The site to be bound on this DUF4286 family protein from Bradymonadales posed a problem of mixed chemistry. Small and aliphatic residues lay among exposed backbone groups, several carboxylates and an arginine, so a binder had to cover nonpolar surface while accommodating the polar groups around it. A 118-residue nanobody was altered by scripted swaps, each round starting from the best design so far, the baseline. All structures and effects on binding described here came from structure prediction, not from experiment.

Target sequence: MLYTVYIKIDTARCNDWETWMQEVHIPDVLDTGCFAHATLARNPDADTDTRRAYRVVYRALSDEAFDTYQKEHAPQLQKEHTERYEGAFEAWRDVLPVIDGY

Starting nanobody: QVQLVESGGGLVQAGGSLRLSCAASGSISSYSVMGWYRQAPGKERELVAAIHMRRGNTYYADSVKGRFTISRDNAKNTVYLQMNSLKPEDTAVYYCAAFDDDREDFYWGQGTQVTVSS

This is the structural model for those sequences.
């Protein structure tokens, strides 16, 4: 499974958000043990006048591991992000089955 | 090329134990995750256990929690799966896997058969 989180964050907060994502939040998600890898990327074509766009792509270990993440970890981790950046971001998500890597 | 070689499979009675080993040709510290997957006849391959090489934390499927333990020995470049209290439902081919960050996918071993008789 590829789990992708698409985020737009207020330009006034984006440097703090990048630092917190790299140093705290993404490590915390990986520390759940449900994912093998994460990539944080800019998506400049989706920027707005007031917000900077990003995506975070996680590789889940399996469908079961992703279900475990969603049930046991995601509510608290998403709450931490929301409490820190409430009113300053929007997010949406997709999940894609992996066919192959090369 | 990465080579993963499993050993330690076999036939065991229910309640018994086996220890699987996975030897890698490259340094196991260079992978983000190594682990064990299994596939029983007519079923999809499922994750059994994983260990995060840099973070040190582990993941276990609910079906094996408390019975199986994943570990590593960096000096021997080997990942182990200790399987205790084996059940007939644990019968499967067990595959070692290693996640390569550059490829963003797993390398797989050839598998080792584990058969648990009742």
């Amino acid at each position: 499974m590829l789990y992708t989180v698409y985020i737009k964050i207020d330009t006034a907060r984006c440097n703090d958000w990048e630092t917190w994502m790299q140093e705290v939040h993404i490590p915390d998600v990986l520390d759940t043990g449900c994912f093998a890898h994460a990539t944080l990327a800019r998506n400049p074509d989706a920027d707005t006048d007031t917000r900077r766009a990003y995506r975070v792509v996680y590789r889940a270990l399996s469908d079961e591991a992703f279900d475990t993440y969603q049930k046991e970890h995601a509510p608290q981790l998403q709450k931490e992000h929301t409490e820190r950046y409430e009113g300053a971001f929007e997010a949406w998500r997709d999940v894609l089955p992996v066919i192959d890597g090369y | 090329q990465v080579q993963l070689v499993e050993s330690g499979g076999g036939l065991v009675q229910a309640g018994g134990s086996l220890r699987l080993s996975c030897a890698a040709s490259g340094s196991i510290s260079s992978y983000s995750v190594m682990g064990w997957y299994r596939q029983a006849p007519g079923k999809e391959r499922e994750l059994v256990a994983a260990i995060h090489m840099r973070r040190g934390n582990t993941y276990y499927a609910d079906s094996v929690k408390g019975r199986f333990t994943i570990s590593r020995d960096n000096a021997k470049n080997t990942v182990y799966l200790q399987m205790n209290s084996l059940k007939p439902e644990d019968t499967a081919v067990y595959y070692c896997a290693a996640f390569d960050d550059d490829r963003e996918d797993f390398y797989w071993g050839q598998g080792t058969q584990v058969t648990v008789s009742s």

Residues were numbered sequentially along each chain, without an antibody numbering scheme.

The first round combined Y59T and D105Y. In CDR2, Tyr59 lay across the target's Gly33, Cys34, Leu61, Ala65 and Thr68, while Asp105 in CDR3 paired with target Arg59 and bonded to the Gly101 backbone, close to the like-charged Asp100. For these swaps, the model expected binding to fall. No reliable pose emerged to show which was responsible.

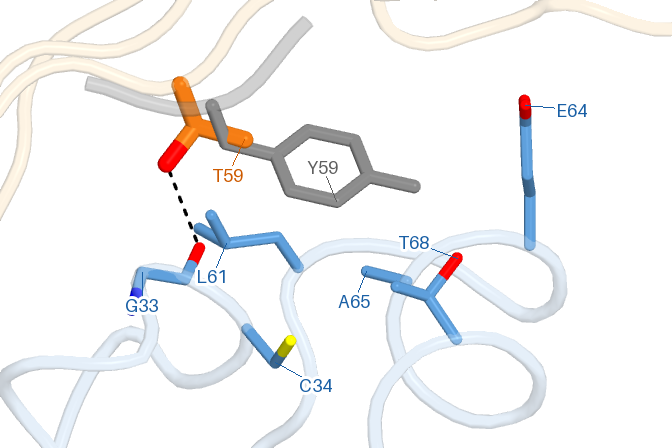
Y59T beside target Gly33, Cys34, Leu61 and Thr68, with the old side chain gray, the new one orange and target residues blue. These views use one predicted model apiece and draw its polar contacts as dashes; the text counts only contacts that most of the models share.

The next round paired N57T with D105H. Binder Asn57 had hydrogen-bonded to the backbone of target Asp31, and Asp105 still sat near target Arg59 and Asp100. Predicted affinity was higher, and the variant became the baseline. Thr57 bonded to Asp31 itself, while His105 gave up the salt bridge for a hydrogen bond to Asp100. Binder Arg103 also gained a backbone-to-backbone bond with target Tyr102. Relief of charge repulsion plausibly helped, although the swaps were not separated.

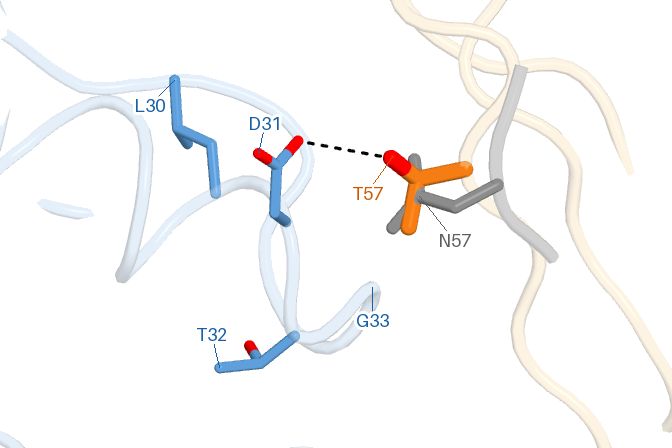
N57T beside target Leu30, Asp31, Thr32 and Gly33.

F99D and D102S followed in CDR3, where Phe99 rested on target Ala36 and Arg59 and Asp102 only grazed target Tyr102. The pair appeared to leave computed affinity far lower. The complex could not be placed with confidence, perhaps because a carboxylate could not replace the ring's packing, even beside an arginine.

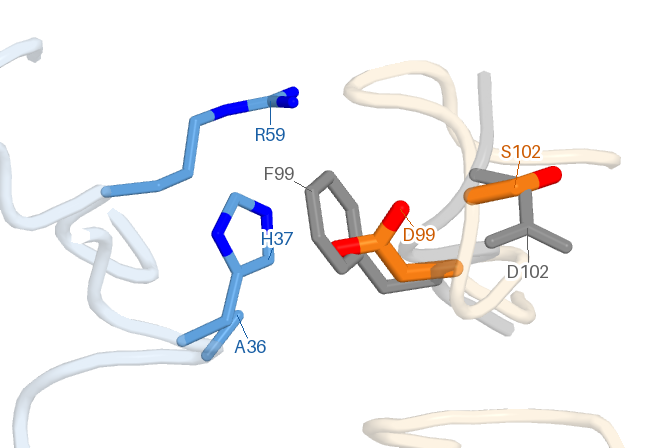
F99D and D102S with target Ala36, His37 and Arg59.

H52N and F99L changed the same phenylalanine together with binder His52, which lightly touched target Ala36. Introducing them gave much looser predicted binding and no dependable pose. Leucine retained hydrophobicity, suggesting that ring shape mattered at position 99, though the loss of histidine may have contributed.

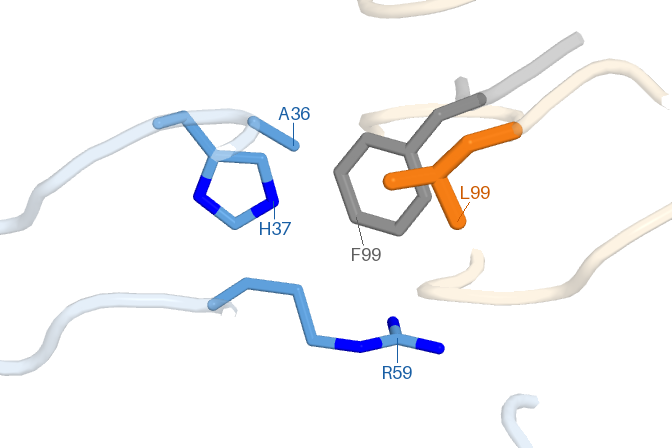
F99L with target Ala36, His37 and Arg59.

H52E was then tried with R103W, altering the light contact on target Ala36 and an arginine that lay against target Tyr102. The model expected binding to fall sharply, and the pose was unresolved. An added carboxylate may have suited this acidic region poorly, or the indole may have disturbed the backbone pairing with Tyr102.

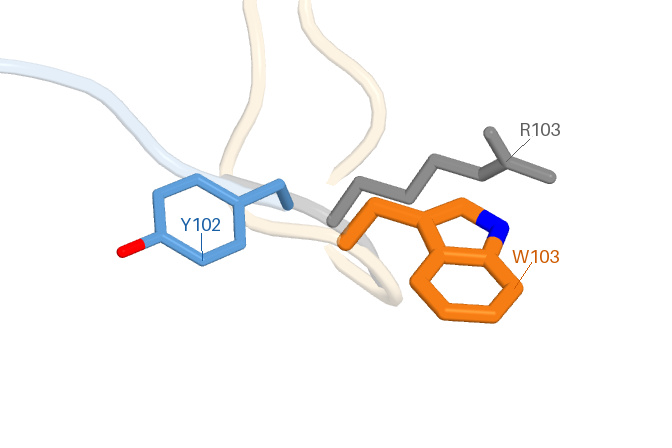
R103W beside target Tyr102.

V33A shortened a CDR1 residue touching target Ala36 and Leu61, while T57N reverted the threonine bonded to target Asp31. Against the baseline, modelled affinity was lower. Ala33 reached only Ala36, with binder Ala50 now meeting Leu61, and Asn57 bonded to the backbone of target Leu30. Binder Arg55 also lost its bond to the target's Pro27 backbone. Thinner packing and rearranged hydrogen bonds were both plausible costs.

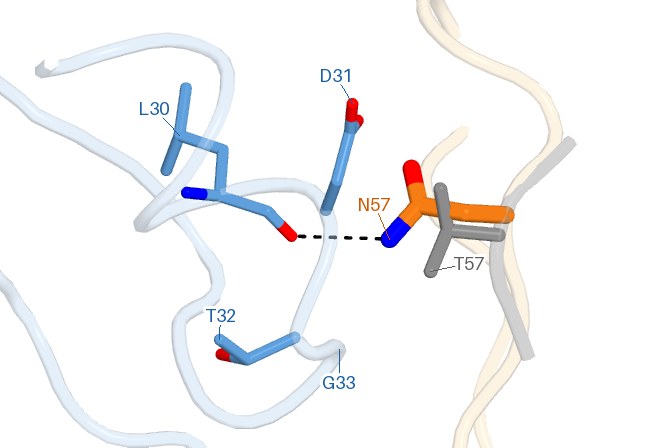
T57N beside target Leu30, Asp31, Thr32 and Gly33.

F99T and R103K replaced the ring on target Ala36 and Arg59 and the arginine on target Tyr102. Together they seemed to leave predicted affinity far lower, with no trustworthy pose. Since lysine preserved the charge, the missing ring was the likelier cause, but this remained an inference.

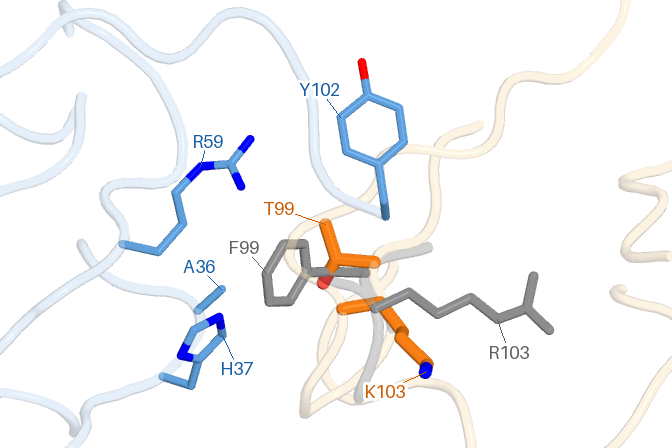
R103K and F99T with target Ala36, His37, Arg59 and Tyr102.

F99Y added a hydroxyl to that ring, and D101K reversed the charge of a residue resting on target His37. With these introduced, the model showed tighter binding, and both were carried forward. Tyr99 kept its packing and hydrogen-bonded to target Arg59, Lys101 stayed on His37, and binder Tyr59 lost its hydrogen bond to target Thr68. Either the new bond or a better charge match to the acidic site could have explained the gain.

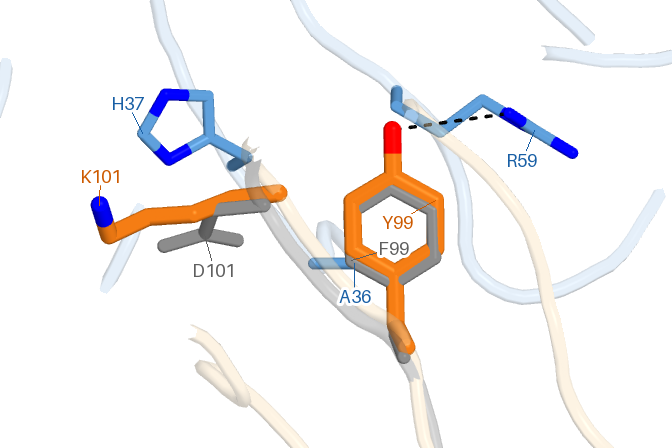
F99Y and D101K with target Ala36, His37 and Arg59.

S32E and Y99W came next. Binder Ser32 had bonded to the backbone of target Ala36, and Tyr99 to target Arg59. Here the model expected binding to fall. Glu32 bonded to target His37 instead, Trp99 packed without the hydrogen bond, and binder Glu104 lost its backbone bond to Arg59. The larger side chains apparently fitted at the expense of polar contacts.

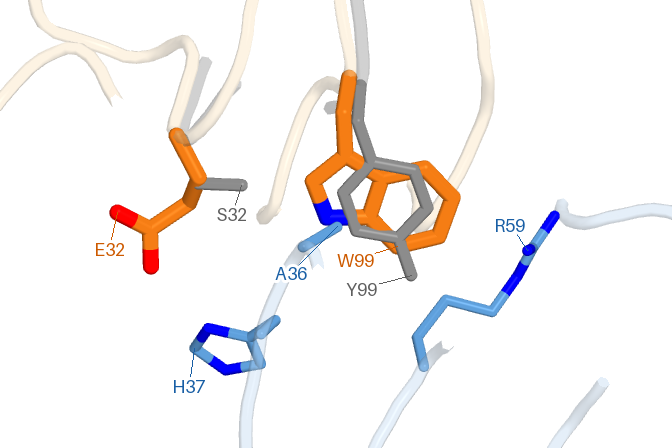
Y99W and S32E with target Ala36, His37 and Arg59.

V33G removed the side chain lying on target Ala36 and Leu61, while E104Q neutralized a residue whose backbone bonded to target Arg59. The variant's computed affinity was far below the baseline's, and its placement was uncertain. Glutamine could in principle have kept a backbone bond, so suspicion fell on the lost valine packing.

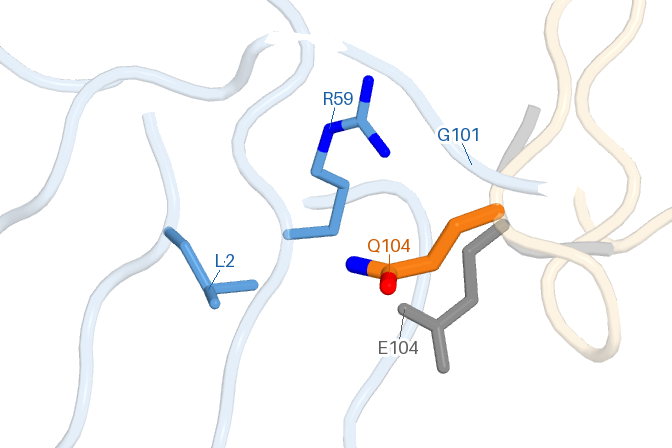
E104Q, laid onto the earlier design's pose, with target Leu2, Arg59 and Gly101.

S32R and Y59S altered the serine bonded to target Ala36 and the tyrosine covering target Gly33, Cys34, Ala65 and Thr68. They appeared to leave modelled affinity much lower. Without a credible pose, crowding by arginine and loss of the ring's coverage remained conjectures.

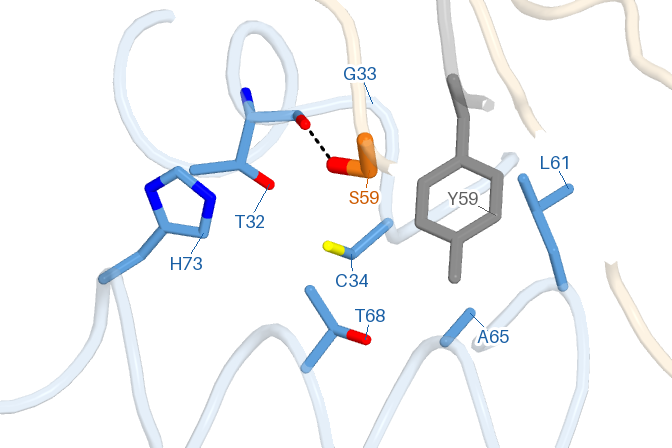
Y59S with target residues including Gly33, Cys34, Ala65 and Thr68.

Y59F removed only that tyrosine's hydroxyl and was paired with R55F. Binder Arg55 had lain along target Pro27 and Leu30, bonding to the Pro27 backbone and forming a salt bridge with Asp31. These swaps brought looser predicted binding. Phe59 preserved the ring's contacts, whereas Phe55 retained only Leu30, which pointed to arginine's polar interactions as the probable loss.

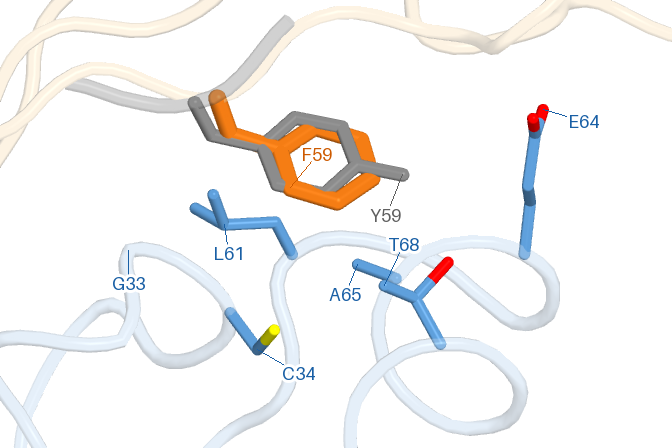
Y59F with target residues including Gly33, Cys34, Ala65 and Thr68.

R55K and Y59T revisited the same arginine at target Asp31 and the same ring over target Gly33 and Cys34. The model expected a steep fall in binding and settled on no clear pose. Threonine was probably too small to span the patch, and lysine may not have reproduced the guanidinium's hydrogen bonding.

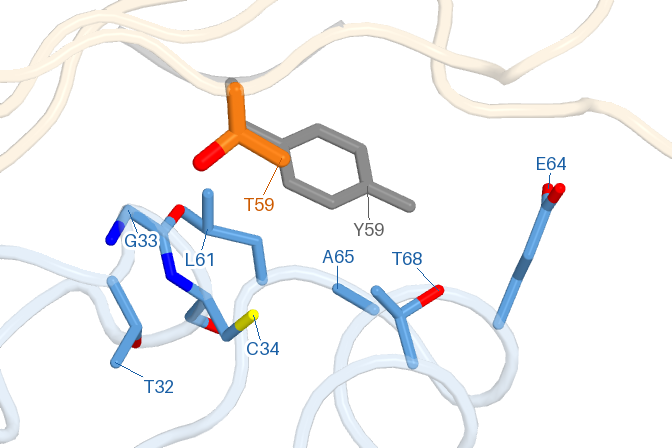
Y59T, laid onto the earlier design's pose, near target Gly33, Cys34, Ala65 and Thr68.

Y31F and S32T both lay in CDR1, where Tyr31 had no persistent target contact and Ser32 bonded to the backbone of target Ala36. Predicted affinity was higher, and this variant became the baseline. Thr32 kept the bond and Phe31 remained without a steady partner, so the contacts did not explain the improvement.

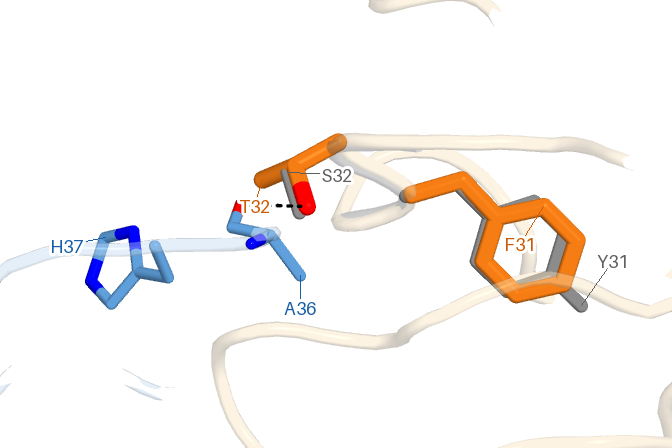
S32T and Y31F with target Ala36 and His37.

R55G removed the side chain engaging target Pro27, Leu30 and Asp31, while H105D reverted the histidine bonded to target Asp100. The pair seemed to leave computed affinity lower. Gly55 made no lasting contact, and although Asp105 recovered its salt bridge with target Arg59, the bonds from binder Thr57 to Asp31 and from binder Arg103 to Tyr102 disappeared. One restored ion pair apparently could not offset these losses.

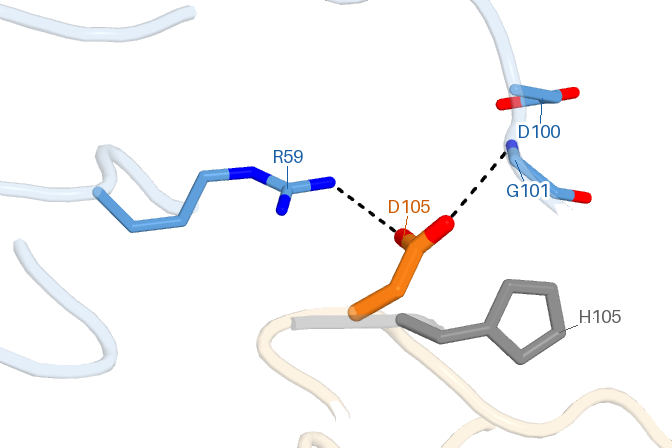
H105D with target Arg59, Asp100 and Gly101.

T57S and Y59Q changed the threonine bonded to target Asp31 and the ring spanning target Gly33, Cys34, Ala65 and Thr68. Once they were introduced, modelled binding loosened. Ser57 touched Asp31 without a hydrogen bond, and Gln59 reached only Gly33. Threonine's methyl may have oriented its hydroxyl, and a flexible amide seemed a poor substitute for a flat ring.

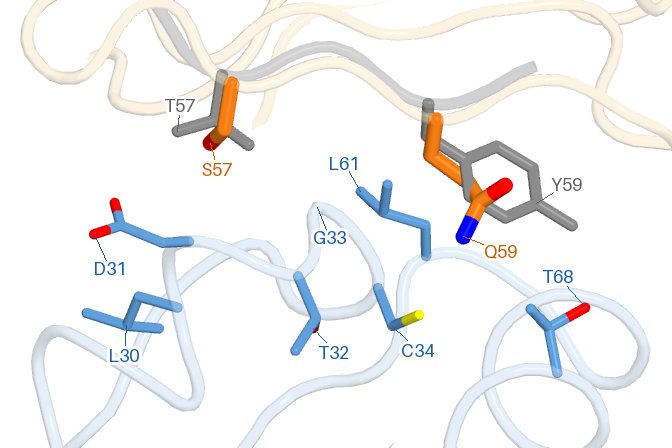
Y59Q and T57S with target residues including Asp31, Gly33, Cys34 and Thr68.

A50K enlarged a residue that just brushed target Leu61, and Y99A truncated the ring then resting on target Ala36, His37 and Arg59. The model expected binding to fall greatly and gave no reliable pose. A charge forced against leucine and a gap left by the ring were both possible causes.

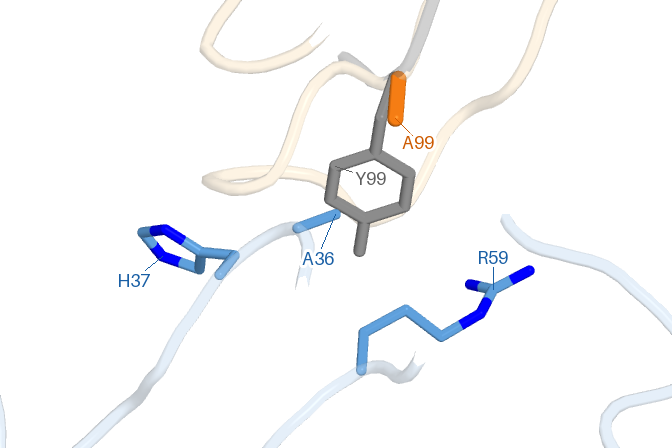
Y99A, laid onto the earlier design's pose, with target Ala36, His37 and Arg59.

The best design overall therefore carried Y31F, S32T, N57T, F99Y, D101K and D105H. It was predicted to bind far better than the starting nanobody, through a confidently modelled interface.

Final nanobody: QVQLVESGGGLVQAGGSLRLSCAASGSISSFTVMGWYRQAPGKERELVAAIHMRRGTTYYADSVKGRFTISRDNAKNTVYLQMNSLKPEDTAVYYCAAYDKDREHFYWGQGTQVTVSS

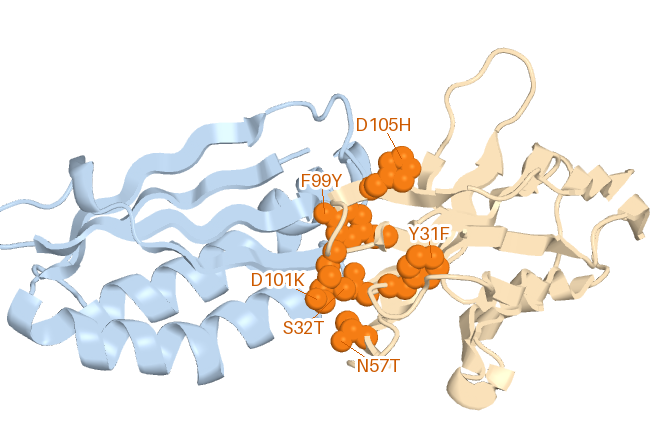
The final complex, with the target pale blue, the binder pale orange and side chains differing from the start as orange spheres.

Taken together, the predictions favored two aromatic anchors on the binder: Tyr59 over target Gly33, Cys34, Ala65 and Thr68, and Tyr99 over target Ala36, His37 and Arg59. The hydrogen bond first made by Tyr99 was absent from the final model, leaving packing as its more consistent role. Binder Val33, Leu47 and Phe106 gathered around target Leu61. The favored polar partners were arginine at binder position 55 and threonine at 57 for target Asp31, histidine at 105 for target Asp100, and a small hydroxyl residue at 32 for the target's Ala36 backbone. The CDR3 backbone at 103 and 104 held target Tyr102 and Arg59.

The predictions disfavored variants with nonaromatic residues at binder positions 59 or 99, smaller residues at 33, long charged side chains at 32 or 50, or any tested replacement of His52, Arg55 or Arg103. Because swaps always came in pairs, these preferences were inferred from paired outcomes and contacts, and none was established for a single residue alone.